# Tuning a minibinder against a phage structural protein

The target was a structural phage protein from unclassified Queuovirinae.

Target sequence: MTLIVEDGTGLEDANAYVDVAYVEAYATKHGLTFSGTPEEQEAAILVATEYQDTRWGNSLRGRPLRSVQALEFPRLYLNDRYGREIEGVPAGAKDACAEYAIIQRSNGTLYPTPPSDSPQQIKKKKTVVGPITTEKEFVGVVSQGSYLQHPRPDYNMRKYTRSSNGVVR

Starting binder sequence: DSIIILTIIYIIRVINLYDNFDNYTDNLPEDSPEYKRAKRNLKRRLKRAKRRFKRRLKRVIKIIK

All structures and binding effects described here were predicted by computer, not measured in a lab.

## 1. R59I

Against the starting design, R59I was predicted to make a far better binder. The start had no reliable placement on the target, whereas the variant settled with I59, in the binder's second helix, against target L46. Trading a long, charged arginine for a compact hydrophobic side chain probably gave that leucine a more suitable neighbor. This variant became the reference, the design on which further mutations were made.

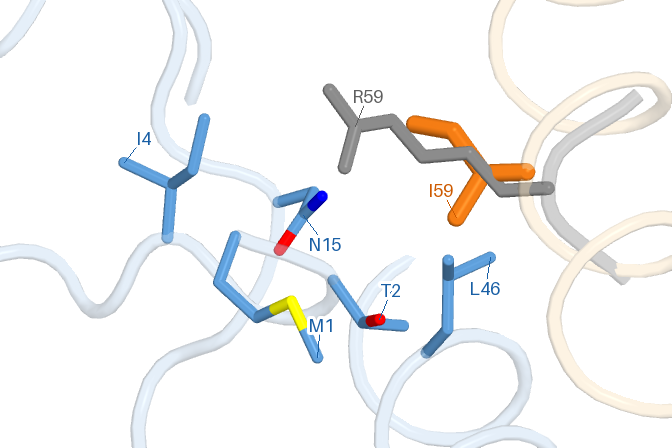
R59I near target T2, N15 and L46, with the old side chain in gray, the new one in orange and target residues in blue. These views use one predicted model apiece and draw its polar contacts as dashes; the description keeps to bonds found in a majority of the models.

## 2. I9Y+V60L

For I9Y+V60L, predicted binding was far lower. In the reference, I9 on the binder's first helix nestled among target E50, Y51, T54 and Y111, while V60 on the second rested against target L46. With both enlarged, the binder no longer docked convincingly. Crowding is a plausible cause, though either mutation could have been responsible. Neither was kept.

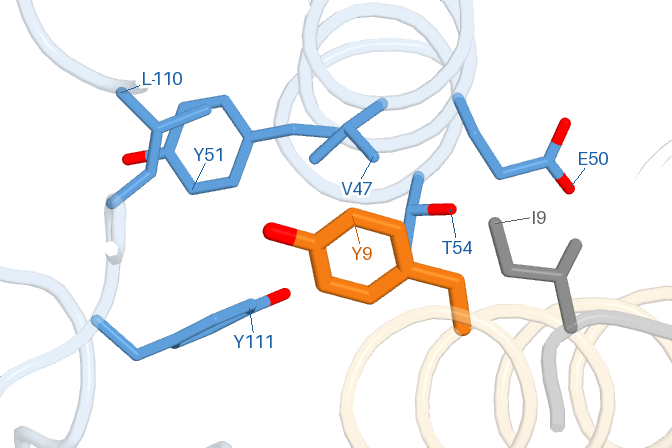
I9Y among target E50, Y51, T54 and Y111.

## 3. I9V+V60A

I9V+V60A was likely a major setback. The same binder positions became smaller, and again no dependable bound arrangement emerged. Shorter side chains may have left gaps, either beside target Y51 and Y111 or over target L46, but the pair could not reveal which mattered. The reference stayed as it was.

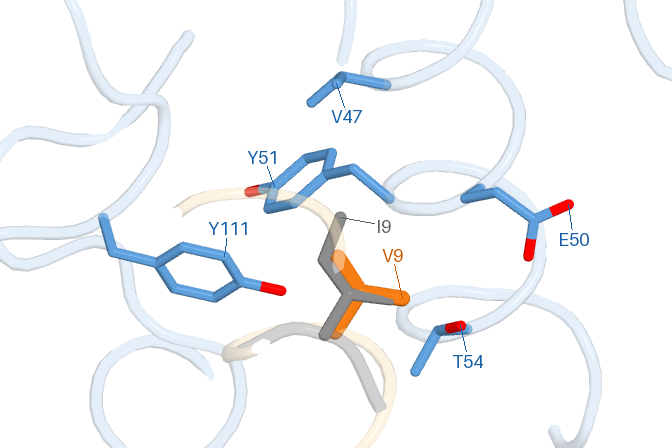
I9V, with the variant overlaid on the reference's pose, near target E50, Y51, T54 and Y111.

## 4. R13D+N20R

After R13D+N20R, the binder showed a large loss in predicted affinity. On the first helix, R13 had formed a salt bridge with target E50 and a hydrogen bond with target T54, while N20 only grazed target N58. The variant could not be placed with confidence and was dropped. Aspartate would bring a negative charge next to E50, making repulsion a reasonable suspect, although N20R may have contributed.

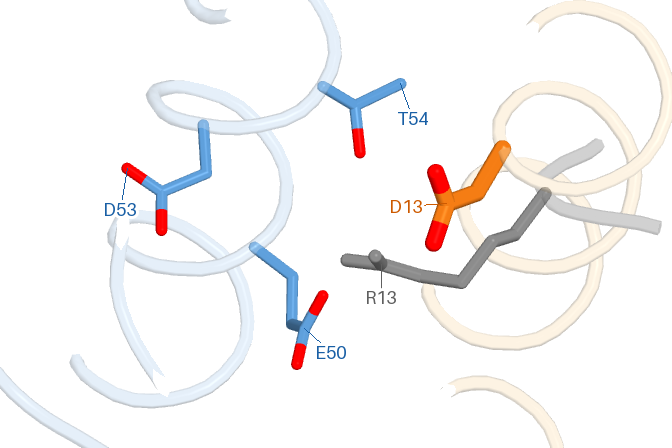
R13D beside target E50, D53 and T54.

## 5. I4T+I63L

Carrying I4T+I63L, the binder was predicted to bind better than the reference. Binder position 4, in the first helix, made no lasting contact before or after. Near the end of the second helix, L63 kept the isoleucine's contacts with target E39, E42 and A43 but lost target T2. Elsewhere, binder I5 gained a contact with target Q104.

These changes do not clearly explain the gain or assign it to either mutation. Both were carried into the new reference.

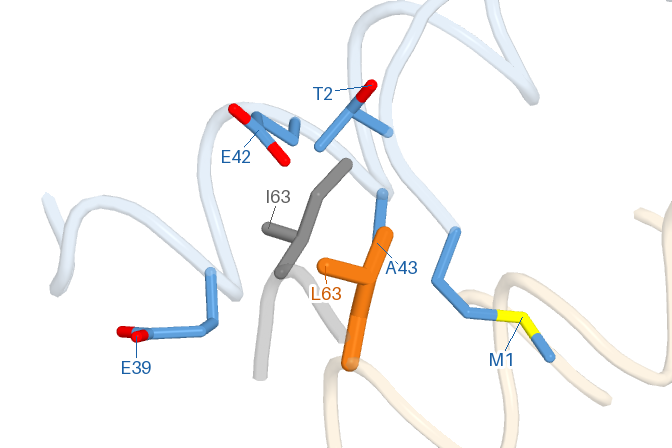
I63L near target T2, E39, E42 and A43.

## 6. R56G+L63V

Our model estimated that R56G+L63V sharply diminished binding. R56, in the binder's second helix, had paired with target E50, hydrogen-bonded to the backbone of target A14 and leaned on target L46. Glycine retained only a faint touch on L46, and V63 lay against target E39 and E40.

The binder shifted, and new hydrogen bonds to target N58 and the E50 backbone did not compensate. Losing the arginine's interactions probably hurt, as might glycine's flexibility within a helix, but R56G was not tested alone. The pair was discarded.

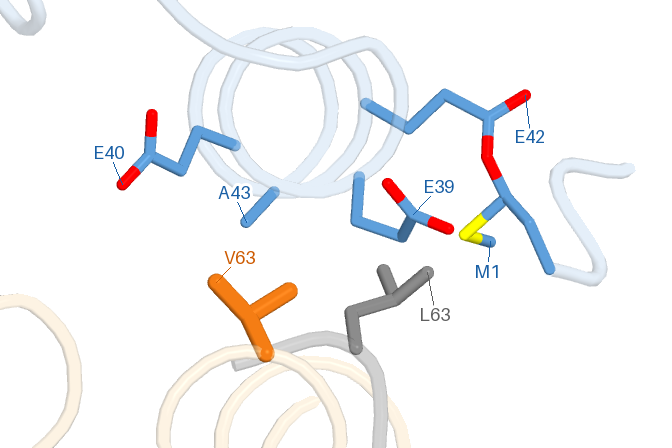
L63V near target E39, E40, E42 and A43.

## 7. R13D+P33I

Compared with the reference, R13D+P33I was predicted to leave a far poorer binder. Binder position 33, in the second helix, had no stable contact with the target in either form. D13 lost the arginine's salt bridge to target E50 and its hydrogen bond to target T54, and binder I5 slipped away from target Q104.

R13D had now fared badly with two different partners, strengthening the inference that an acid is unwelcome beside E50. The reference was unchanged.

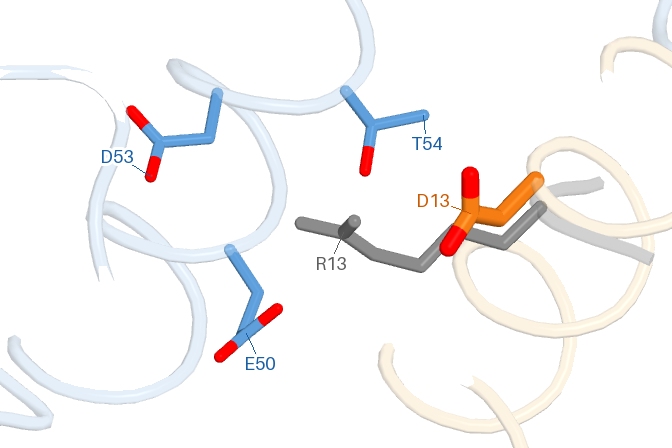
R13D with target E50, D53 and T54.

## 8. L6P

With L6P, computed binding to the target was much lower. Binder L6 had rested against target E50, and the proline variant found no convincing position on the target. Proline lacks the backbone NH needed for a helical hydrogen bond, so it may have distorted the first helix as well as removing the leucine's contact. L6 stayed.

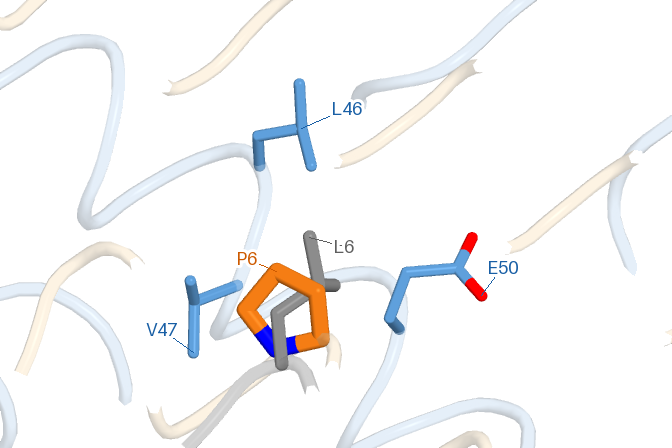
L6P, with the variant overlaid on the reference's pose, near target L46, V47 and E50.

## 9. L6I+R52D

L6I+R52D was, by prediction, a severe setback. In the binder's second helix, R52 had made salt bridges with target E50 and D53 and a hydrogen bond to the backbone of target A70. The variant had no trustworthy docking and was set aside. Reversing the charge beside those acids probably turned attraction into repulsion, although isoleucine at binder position 6 may also have fitted less well against E50.

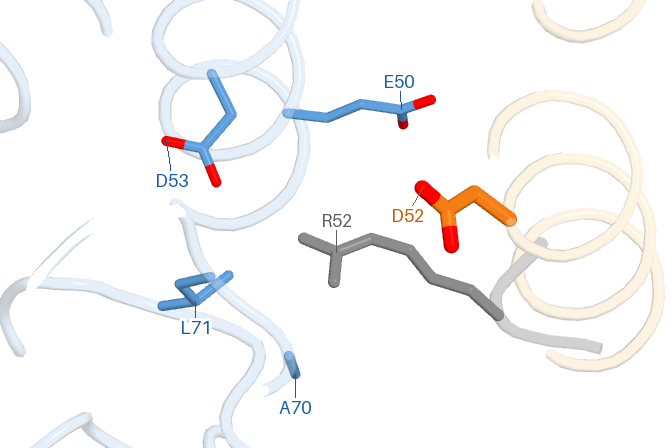
R52D near target E50, D53, A70 and L71.

## 10. I8Y+I9V

After I8Y+I9V, modelled affinity was about level with the reference. On the first helix, Y8 kept contact with target Y111 and F138 while exchanging target V139 for P112. Binder V9 held on to target E50, Y51 and T54 but no longer reached Y111.

Valine was therefore tolerated at position 9, at least beside Y8. That casts some suspicion on V60A in variant 3, though the backgrounds differed. With no clear gain, neither mutation was adopted.

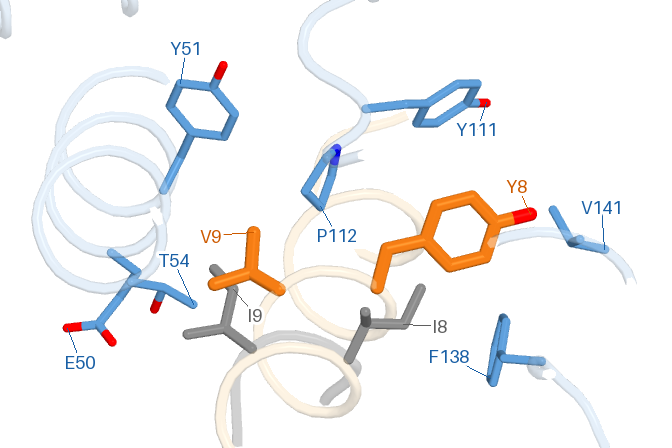
I8Y+I9V among target Y51, T54, Y111, P112 and F138.

## 11. R52P

Carrying R52P, the binder was expected to bind far worse than the reference. The mutation removed the side chain that had engaged target E50, D53 and A70, and no reliable complex formed in the model. No added negative charge was needed for this loss. The missing arginine, a proline kink in the second helix, or both could account for it. R52 was retained.

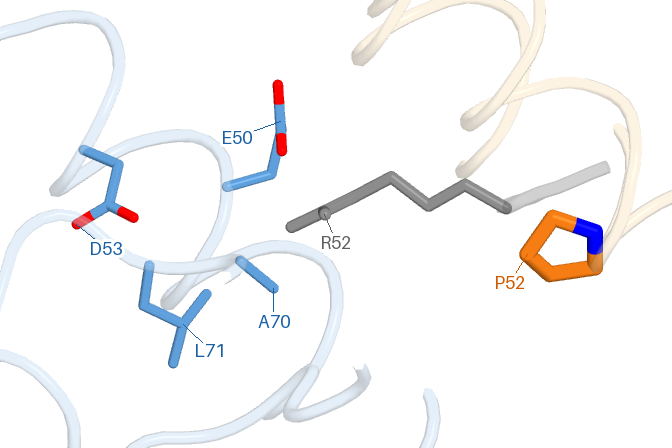
R52P near target E50, D53, A70 and L71.

## 12. I9M

Our model estimated that I9M greatly weakened binding. Methionine still met target E50, Y51 and Y111, but traded T54 for V47, and binder I5 lost its contact with target Q104. These are modest changes for so large a drop. One reading is that hydrophobicity alone is not enough here, and that the site prefers a compact, branched side chain to a long, flexible one. The reference kept I9.

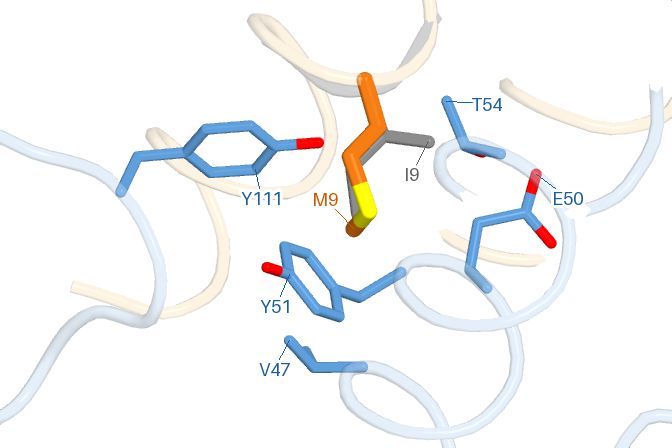
I9M among target V47, E50, Y51, T54 and Y111.

## 13. I5T+R13Q

Against the reference, I5T+R13Q was predicted to yield a better binder. On the first helix, T5 preserved contacts with target V47, Q104 and Y111, swapped T109 for L110, and added a hydrogen bond to Q104 that isoleucine could not make. Binder Q13 replaced the salt bridge to target E50 with a hydrogen bond and kept the bond to target T54. Binder R52 also settled against E50.

Position 13 evidently did not need a positive charge, perhaps because binder R52 and R56 already paired with E50. Neither mutation was isolated, and together they became part of the new reference.

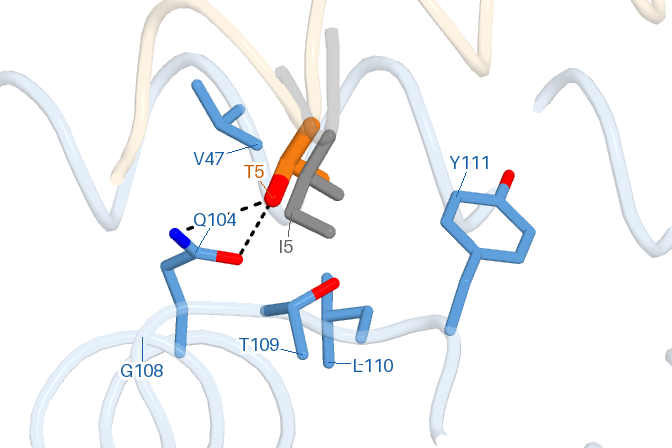
I5T among target V47, Q104, T109, L110 and Y111.

## 14. Q13M

For Q13M, predicted binding was lower. Methionine is close to glutamine in size but lacks its amide. The hydrogen bonds to target E50 and T54 disappeared, leaving only a glancing contact with T54, and binder R52 no longer lay snugly against E50. This single mutation suggests that hydrogen bonding was what made glutamine useful. Q13 remained.

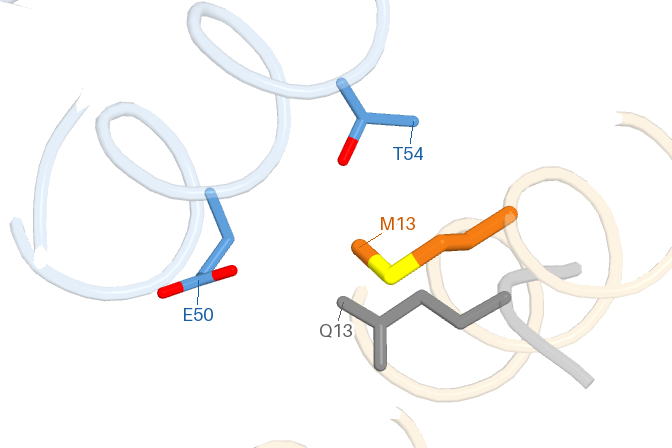
Q13M beside target E50 and T54.

## 15. Q13D+L63I

Q13D+L63I was likely a large step backward. Binder D13 made no persistent contact, forfeiting the bonds to target E50 and T54. Binder I63 still touched target E39 and E42 but lost T2 and A43, while neighboring I64 moved from target E40 to A43. The result matched the other variants with aspartate at position 13, although the return to isoleucine at 63 may have added to the loss. Neither was carried forward.

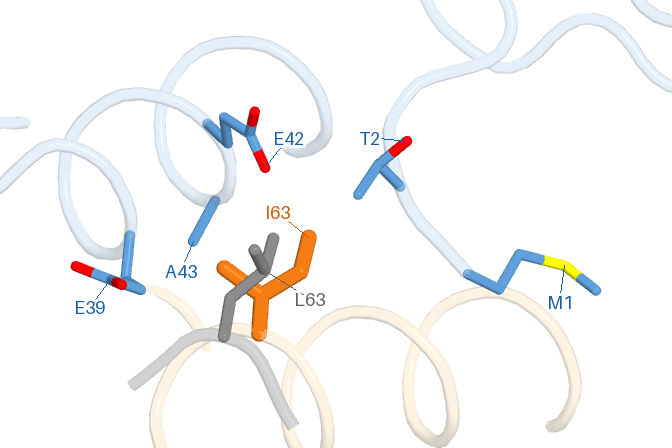
L63I near target T2, E39, E42 and A43.

## 16. I12E+Y18H

After I12E+Y18H, the binder showed roughly the same computed affinity as the reference. On the first helix, I12 had sat against target T54, Y111 and V139. Glutamate kept T54, lost V139 and hydrogen-bonded to Y111, so a polar bond may have offset the lost hydrophobic contact. Binder position 18 had no regular partner on the target either way. The reference did not change.

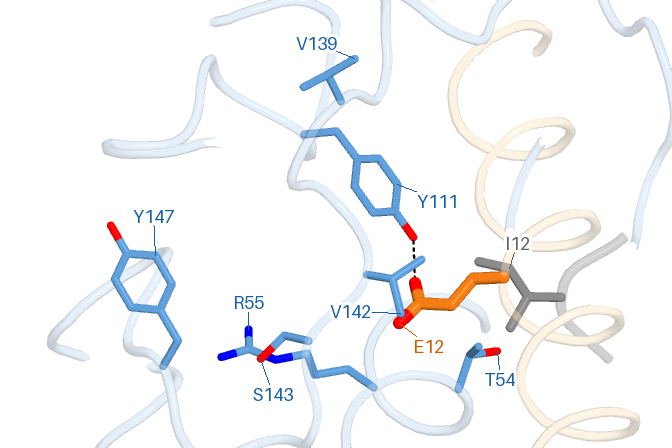
I12E near target T54, R55, Y111 and V139.

## 17. N16Q+N20Y

Carrying N16Q+N20Y, the binder was predicted to bind much like the reference. On the first helix, N16 had only brushed target T54, and the longer glutamine reached its backbone with a hydrogen bond. Y20 gave up a faint contact with target N58, and binder V60 lost touch with target L46. The gains and losses may have cancelled, and the pair was not adopted.

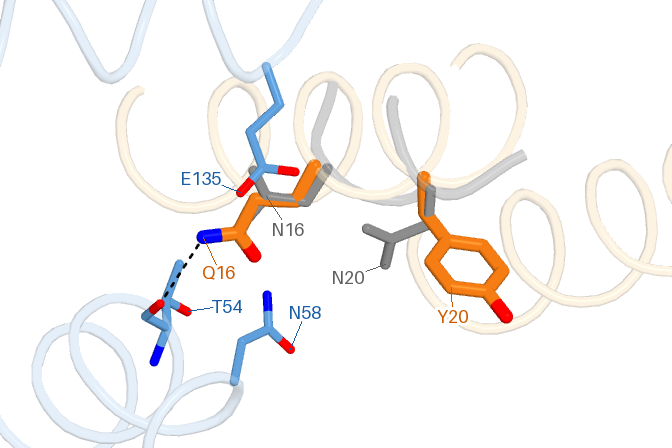
N16Q+N20Y near target T54, N58 and E135.

## The final design

The best design was variant 13, which carried I4T+I5T+R13Q+R59I+I63L. It was predicted to bind far better than the start, with a confidently modelled interface.

Final binder sequence: DSITTLTIIYIIQVINLYDNFDNYTDNLPEDSPEYKRAKRNLKRRLKRAKRRFKRRLKIVIKLIK

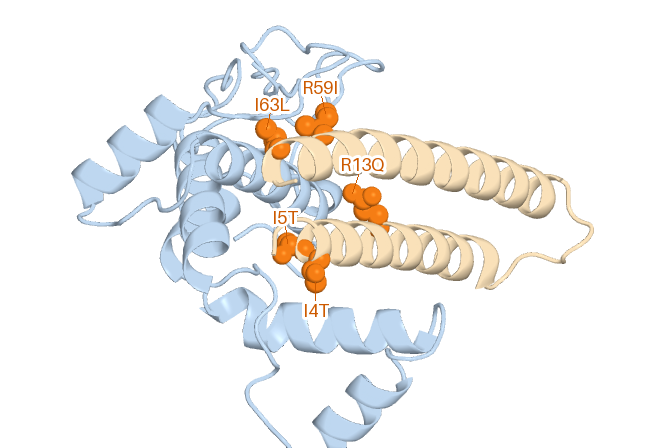
The whole final complex, with the target in pale blue, the binder in pale orange and side chains that differ from the start as orange spheres.

## What this target wants from a binder

The predictions favored hydrophobic contacts from both binder helices. On the second, I59 and V60 covered target L46, with R59I the only gain traced to a single mutation, and L63 lay by target E39, E42 and A43. On the first, L6 met target E50, and a compact, branched residue at position 9 suited the site between target Y51, T54 and Y111. Binder positions 8, 12, 16 and 20 appeared more forgiving.

Around target E50, the predictions favored positive or hydrogen-bonding partners: arginines at binder positions 52 and 56 and glutamine at 13. That glutamine came with threonine at 5, which bonded to target Q104.

They argued against proline at binder positions 6 and 52 and methionine at 9 and 13. From paired mutations, they also cautioned against acids at 13 and 52, glycine at 56, tyrosine at 9 and resizing V60.